# Tuning a minibinder against a Knr4/Smi1-like domain

How can a small helical protein fit a surface where acidic and basic side chains lie among hydrophobic groups and exposed loop backbone? This site on a Knr4/Smi1-like domain-containing protein from Bacillales poses that problem for a 66-residue minibinder.

Target sequence: MTRFTETNGPLSMEQIEKFESKHGITLPDQYKGFLQEFNGGRPVPKMFKISDEQGPDIVRLFFGIGDMYGNLDENIKIYEDRLPIGFVPIGNDPGGNLICIGTDEEFAGKIYFWDHEEEPEDPDDMSNVYLIANSFSDFLVQMYENPYT

Starting binder sequence: SPKPDLKAIIEKARKEYKEILKMPLPEAKEEYDKLIRRNYAEVMTQKQLEELVEDQKELLELRDLQ

Backbone model:
Amino acid sequence: MTRFTETNGPLSMEQIEKFESKHGITLPDQYKGFLQEFNGGRPVPKMFKISDEQGPDIVRLFFGIGDMYGNLDENIKIYEDRLPIGFVPIGNDPGGNLICIGTDEEFAGKIYFWDHEEEPEDPDDMSNVYLIANSFSDFLVQMYENPYT
Amino acid sequence: SPKPDLKAIIEKARKEYKEILKMPLPEAKEEYDKLIRRNYAEVMTQKQLEELVEDQKELLELRDLQ
């Protein structure tokens, strides 16, 4: 079971609904459950695979609602003109790449890796985007510990 | 006190990261430590800085083994 450190929660559903209204989005239920209980934090275990070709990565921090370092509001604003439509940045890796959750149509509920080193001129090109899980819960359970420690 | 401009900090650090990713592992670790401390000291706690540096060193080692 995934554990979290440096959490900022819990949140009420009213606080989460206000956040959704502010940004004009509907967040997936599994991800809202995480926000309600933990409101961001550092996962343990923390490793995931981007793809067979790209190899391993680490989740540095899942963002939370609030004024803390690593908050959702600030990251949405920072990346709003660089991410594909319907993508919400929910966390990062140590190098500045993003973990994103889809909120619209075919992307809804899915978890994506966004590679800042290969950013296309048109964000909706999505050539730097990798599907890494079909739901937030699936992403959490697939993470693993460093095999060399 | 005035709030640091996190967007500007990220953009500056992003350019520096590109050069670090091209370096041999021992140099990359040293330069990443410096990059994080000079860019993020005003927005992260000392604990957060140290954790970020250690996470990146761990990732660099993992990728170097490939």

All structures and binding effects here are computed predictions, and experiments might show something different. Each variant carries one binder mutation and is compared with the reference, the best design so far, initially the starting binder.

## R14Q

Problem: R14, in binder helix 1, lies against target H116 and hydrogen-bonds to its backbone, close to target R82. What does glutamine do here?

Solution: Predicted binding is improved, and this variant becomes the reference. Q14 still touches H116 and hydrogen-bonds to target Y79, R82 and the G96 backbone. The gain probably comes from replacing repulsion between two arginines with a neutral amide that both donates and accepts hydrogen bonds.

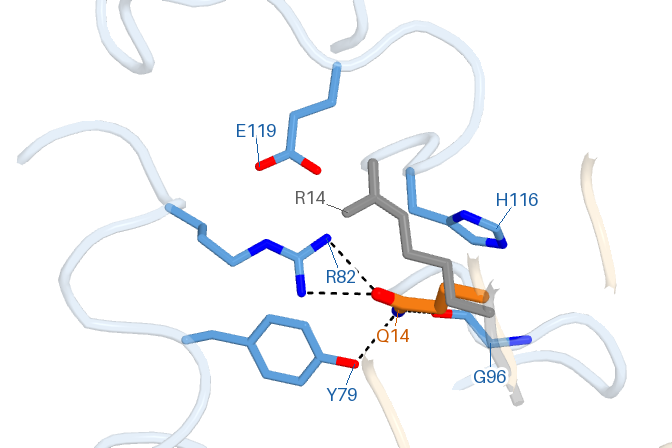
R14Q, with the old side chain in gray, the new one in orange, and target Y79, R82, G96 and H116 in blue. Throughout, dashed lines are the polar contacts of just the one model drawn; the description keeps to bonds found in a majority of the models.

## Q48Y

Problem: The side chain of Q48, in binder helix 3, only grazes target R60 and Y69. How does tyrosine fare?

Solution: The modelled interaction gets much weaker, so Q48 stays. Y48 finds no lasting partner, and binder E51 stops packing against target R42. The ring may fit poorly, but the contacts do not explain so large a loss.

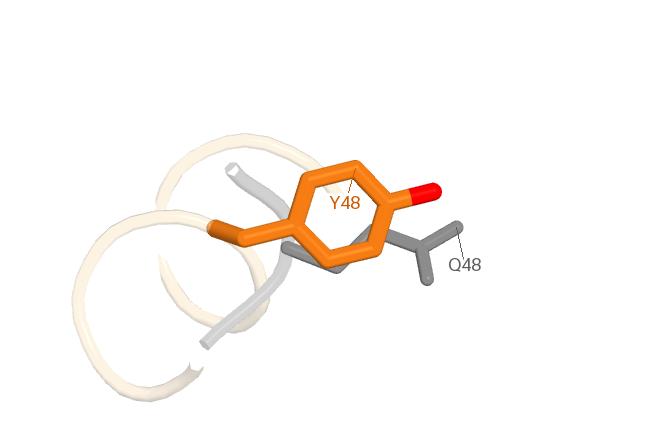
Q48Y, with the old binder laid onto the new pose and no target residue near enough to draw.

## L62E

Problem: L62, in binder helix 3, rests against target M47, N146 and Y148. What if it becomes glutamate?

Solution: This mutation is expected to hurt and is dropped. E62 still meets M47 and Y148 but loses N146. Methionine and an aromatic ring likely offer a carboxylate little in return for the water it sheds.

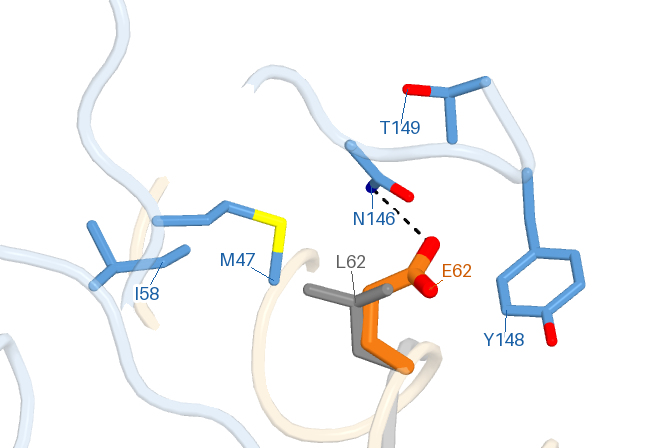
L62E beside target M47, N146 and Y148.

## Q48L

Problem: Binder Q48 sits just within reach of target R60 and Y69. What happens with leucine, similar in size but nonpolar?

Solution: Predicted binding is sharply reduced, and the reference stands. The variant has no reliable modelled placement, so its contacts cannot be read. Since tyrosine also does badly, the glutamine amide may matter in a way its sparse contacts do not reveal.

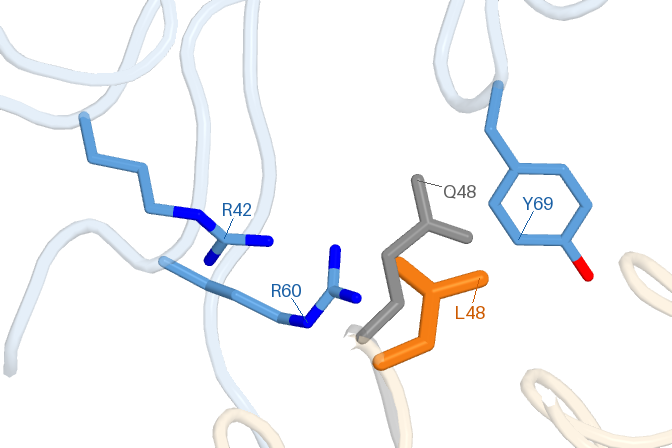
Q48L with target R42, R60 and Y69.

## L65V

Problem: L65, at the end of binder helix 3, leans on target Y148. What does the shorter valine change?

Solution: Predicted binding is essentially unchanged, and L65 is kept. V65 touches the same ring, which suggests that this contact does not need leucine's full length.

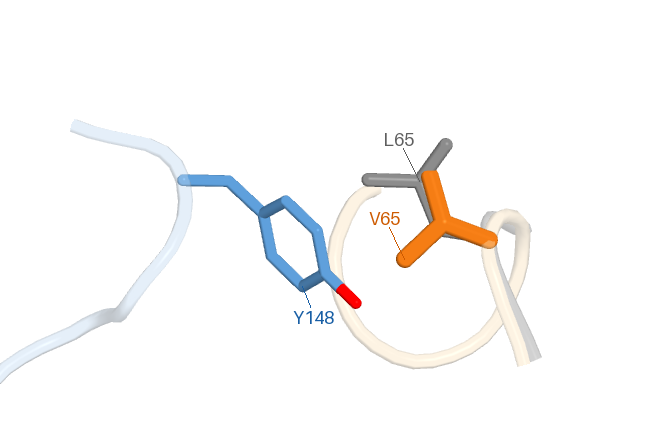
L65V next to target Y148.

## L52W

Problem: L52, in binder helix 3, sits against target R60 and P94. How does the much larger tryptophan compare?

Solution: The modelled interaction is about as strong as before, so the reference holds. W52 keeps both contacts and adds a hydrogen bond to the P94 backbone, while binder Q14 loses its bond to target G96 and binder E51 its packing against target R42. Gains and losses may cancel.

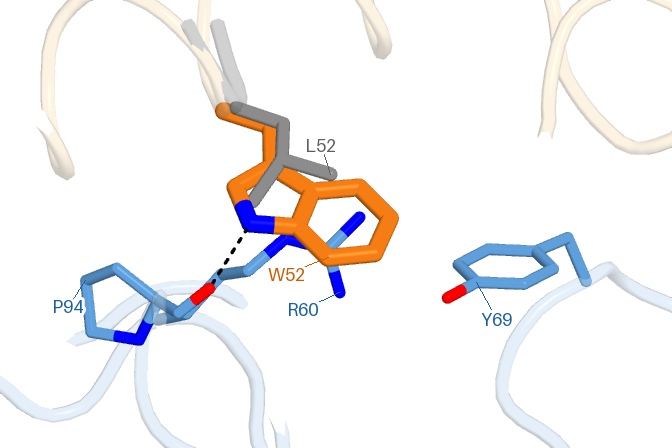
L52W among target R60, Y69 and P94.

## L52Q

Problem: What if binder L52, still lying against target R60 and P94, becomes glutamine instead?

Solution: This variant is expected to be a stronger binder and becomes the reference. Q52 stays against R60 and hydrogen-bonds to both it and the P94 backbone. Binder Y32 also gains packing and a hydrogen bond with P94. The amide seems to satisfy polar groups that leucine can only cover, without tryptophan's bulk.

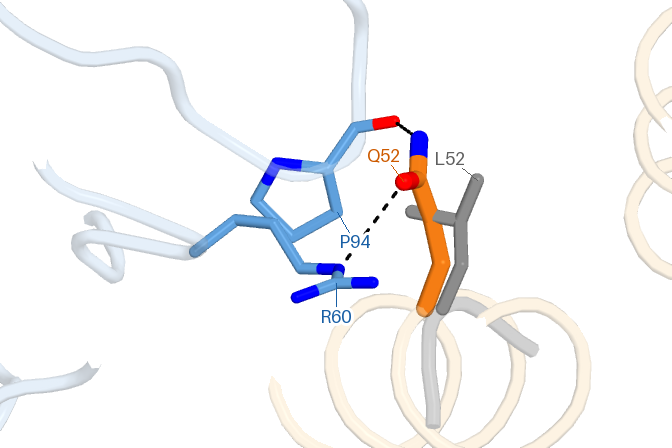
L52Q with target R60 and P94.

## L6R

Problem: L6, in binder helix 1, contacts E74 and I78 on a target helix. What follows from placing arginine here?

Solution: Predicted binding is reduced, so leucine remains. R6 forms a salt bridge with E74 and reaches target Y69, but leaves I78, and binder V43 loses touch with Y69. The charge pair apparently cannot repay the lost hydrophobic packing.

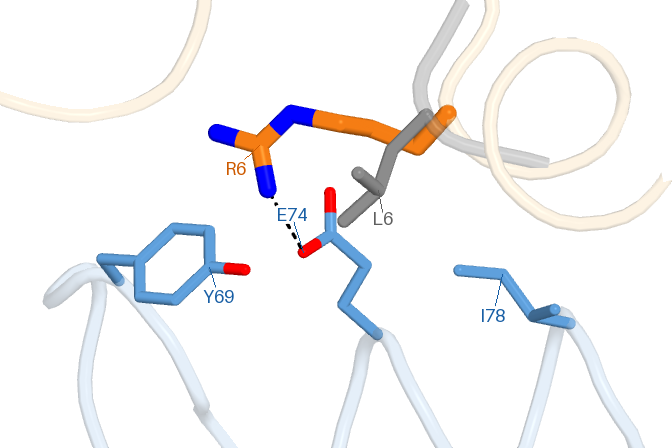
L6R near target Y69, E74 and I78.

## L65A

Problem: Binder L65 touches target Y148. What happens when it is trimmed to alanine?

Solution: Predicted binding stays about level, and the reference is retained. Even A65 reaches Y148. Together with valine, this suggests that side-chain size matters little at this end of the helix.

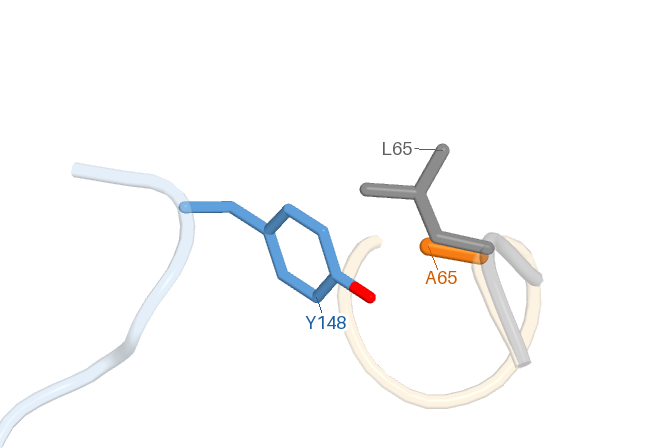
L65A beside target Y148.

## D55L

Problem: D55, in binder helix 3, forms salt bridges with target R42 and K46 and touches target I58 and P94. How does leucine fare among these neighbours?

Solution: The variant is expected to be a far weaker binder and is set aside. No dependable bound arrangement emerges for it. Leucine roughly matches aspartate's shape but has no charge, so losing both salt bridges is the likely cause.

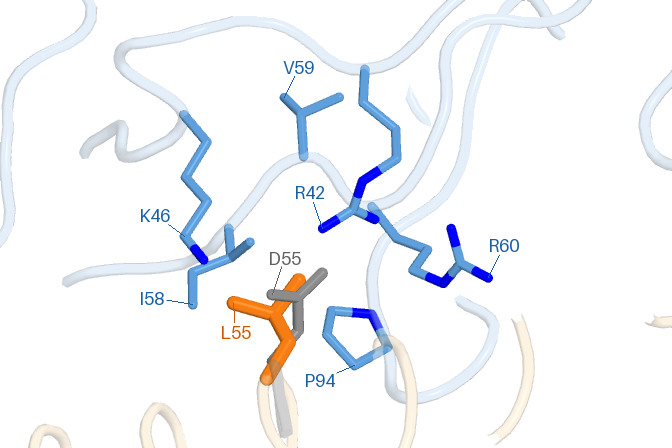
D55L overlaid on the reference pose, with target R42, K46, I58, R60 and P94.

## L6N

Problem: Binder L6 lies against target E74 and I78. What does the small, polar asparagine do?

Solution: The modelled interaction gets weaker, and L6 stays. N6 hydrogen-bonds to E74 but gives up I78, and binder V43 again parts from target Y69. As with arginine, a polar contact seems a poor trade for hydrophobic ones.

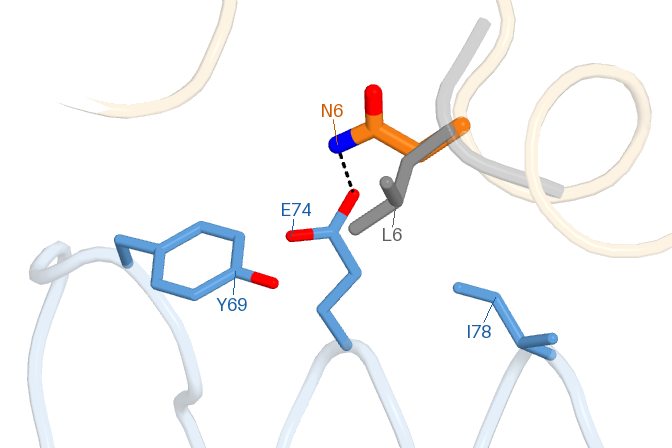
L6N with target Y69, E74 and I78.

## Y32I

Problem: Y32, in binder helix 2, touches target P94 and hydrogen-bonds to its backbone. What is the effect of isoleucine?

Solution: Predicted binding is about the same, so Y32 is kept. I32 makes no stable target contact, but binder E51 switches its salt bridge from target R42 to R60, which also pairs with binder D55. That rearrangement may offset the loss, or the tyrosine may contribute little.

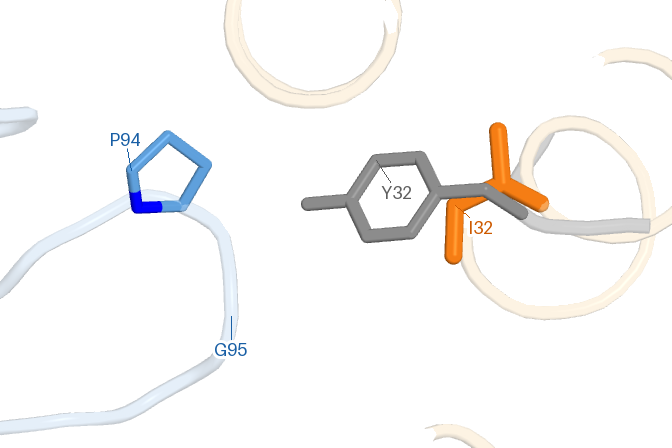
Y32I with target P94 and G95.

## Y40I

Problem: Y40, also in binder helix 2, lightly brushes target Y69. What does isoleucine do at this position?

Solution: The mutation is expected to hurt badly and is not kept. I40 has no persistent target contact, binder V43 loses target Y69, and binder L62 shifts its contacts. The tyrosine may support the binder's own shape, though the interface contacts alone leave the large drop unexplained.

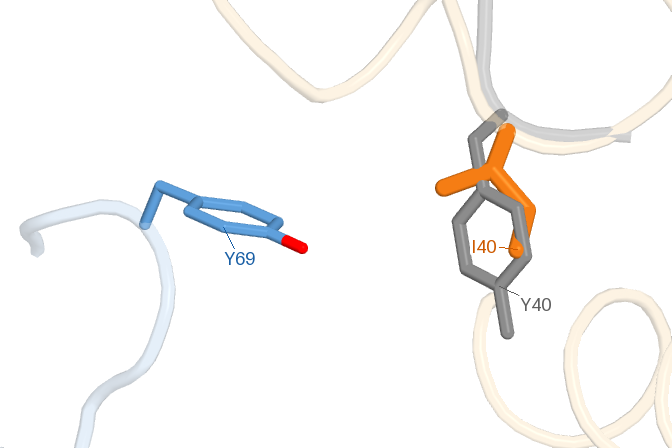
Y40I with target Y69.

## K7I

Problem: K7, in binder helix 1, lies along target I78. What if it too becomes isoleucine?

Solution: Predicted binding is greatly reduced, and lysine stays. I7 still touches I78, and the only contact lost is binder Y32's packing against target P94. The contacts do not account for an effect this large.

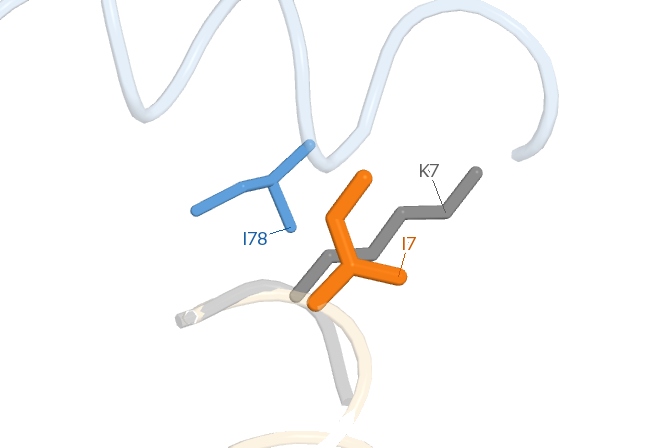
K7I next to target I78.

## L62E with Q52 present

Problem: In the current reference, binder L62 touches target M47, P56, P147 and Y148. How does glutamate fare in this setting?

Solution: Once more the modelled interaction gets weaker, and L62 remains. E62 keeps all these neighbours, so the cost probably lies in placing a charge within a largely nonpolar patch.

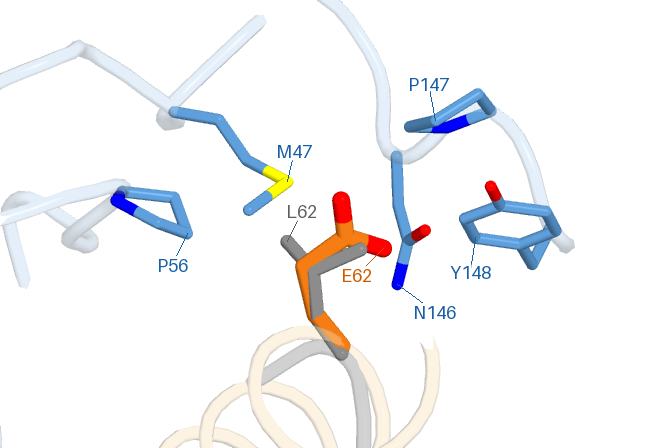
L62E among target M47, P56, P147 and Y148.

## L59K

Problem: L59, in binder helix 3, rests on target strand residues D57 and I58. What does lysine change?

Solution: Predicted binding hardly moves, and the reference keeps leucine. K59 forms salt bridges with target D57 and D93 but leaves I58, while binder E51 loses its bridge to target R42. The new charge pairs seem only to balance what is given up.

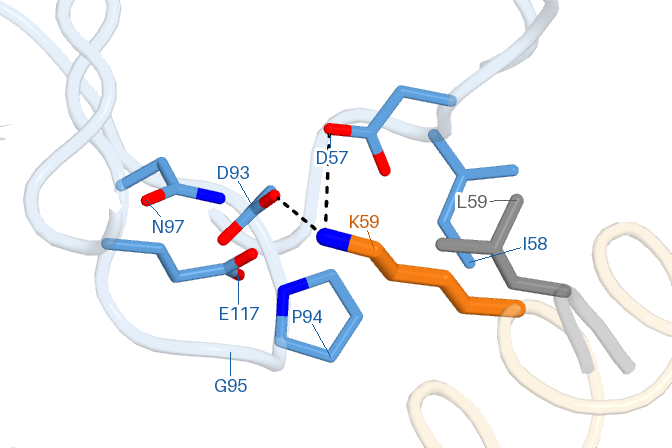
L59K with target D57, I58, D93 and P94.

## K7W

Problem: Binder K7 contacts target I78. How does an aromatic tryptophan compare?

Solution: This variant is expected to be a weaker binder and is dropped. W7 also touches I78, so the contacts offer no explanation. Since both hydrophobic replacements do worse, lysine's charge or flexibility may suit this acidic stretch of the target.

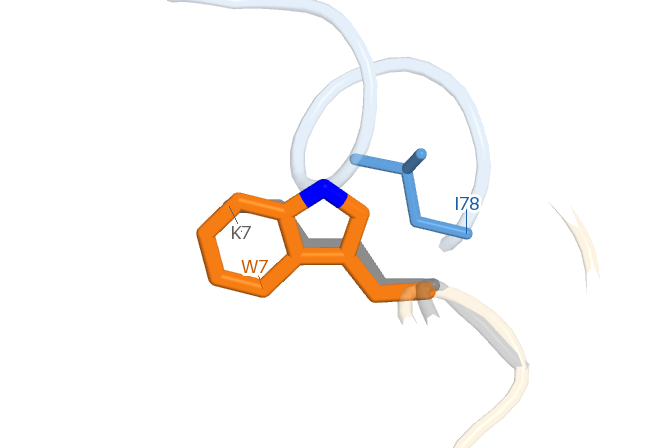
K7W beside target I78.

## I10V

Problem: I10, in binder helix 1, presses against target I78. What happens with valine, one carbon smaller?

Solution: Predicted binding is practically unchanged, and I10 is retained. V10 only skims target I78 and Y79, so slightly looser packing appears tolerable here.

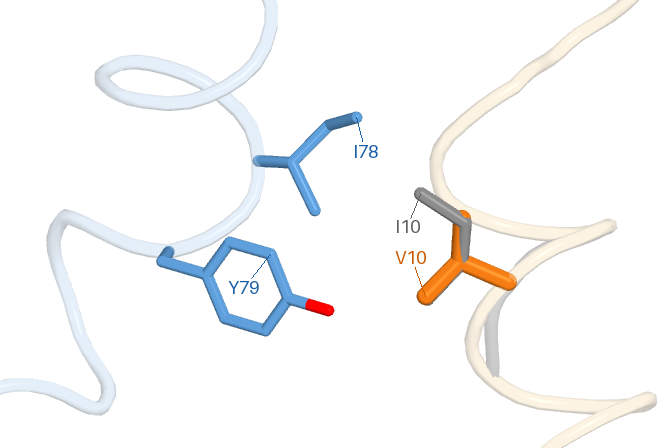
I10V near target I78 and Y79.

## Q56G

Problem: Q56, in binder helix 3, sits against target P94. What does glycine, with no side chain, do here?

Solution: The mutation is expected to help, and the variant becomes the reference. G56 scarcely meets P94, but binder L59 now reaches that proline, binder D55 packs against target R60, and binder K18 touches target H116. Although glycine usually destabilizes helices, the freed space may let its neighbours settle closer to the target.

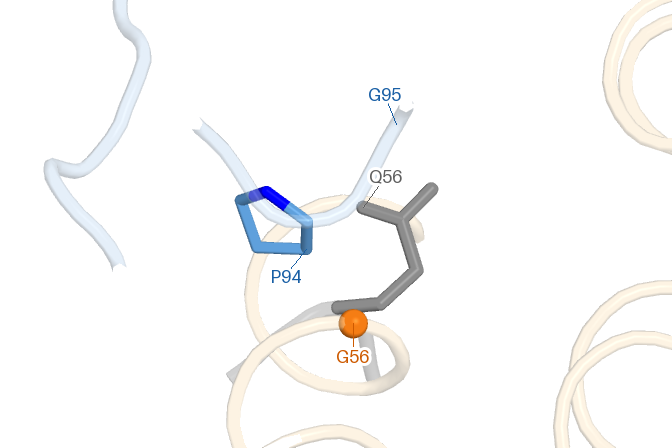
Q56G with target P94 and G95.

## What does this target want from a binder?

The best design carries R14Q, L52Q and Q56G. Its interface is modelled with confidence, and its predicted binding is much stronger than the starting binder's.

Final binder sequence: SPKPDLKAIIEKAQKEYKEILKMPLPEAKEEYDKLIRRNYAEVMTQKQLEEQVEDGKELLELRDLQ

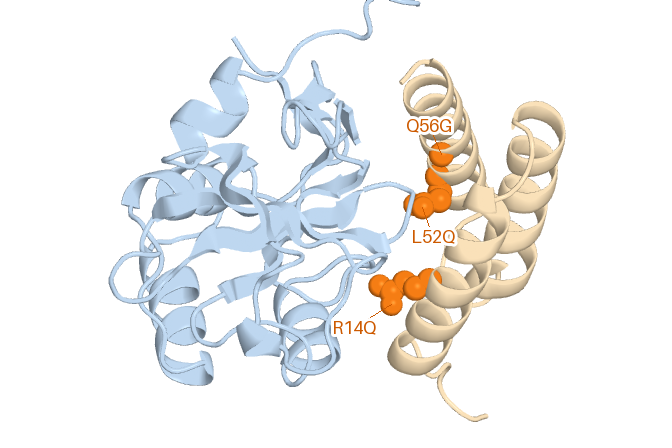
The whole final complex, with the target in pale blue, the binder in pale orange, and side chains that differ from the start as orange spheres.

The predictions favor neutral amides where the target presents an arginine beside exposed backbone: binder Q14 for target Y79, R82 and G96, and binder Q52 for target R60 and P94. They favor an acid at binder position 55, paired with target R42 and K46, and glycine over glutamine at position 56, beside target P94.

On either side of this polar centre, they favor hydrophobic side chains, with binder L6 against target I78 and binder L62 against target M47 and Y148. Binder positions 10, 32, 59 and 65 tolerate the replacements tried.

The changes to avoid, by these predictions, are polar replacements for binder L6, a negative charge at position 62, loss of the charge at 55, and more hydrophobic residues in place of binder K7 or Q48. Binder Y40 is also best kept: like K7 and Q48, it appears to matter more than its light contact with the target would suggest.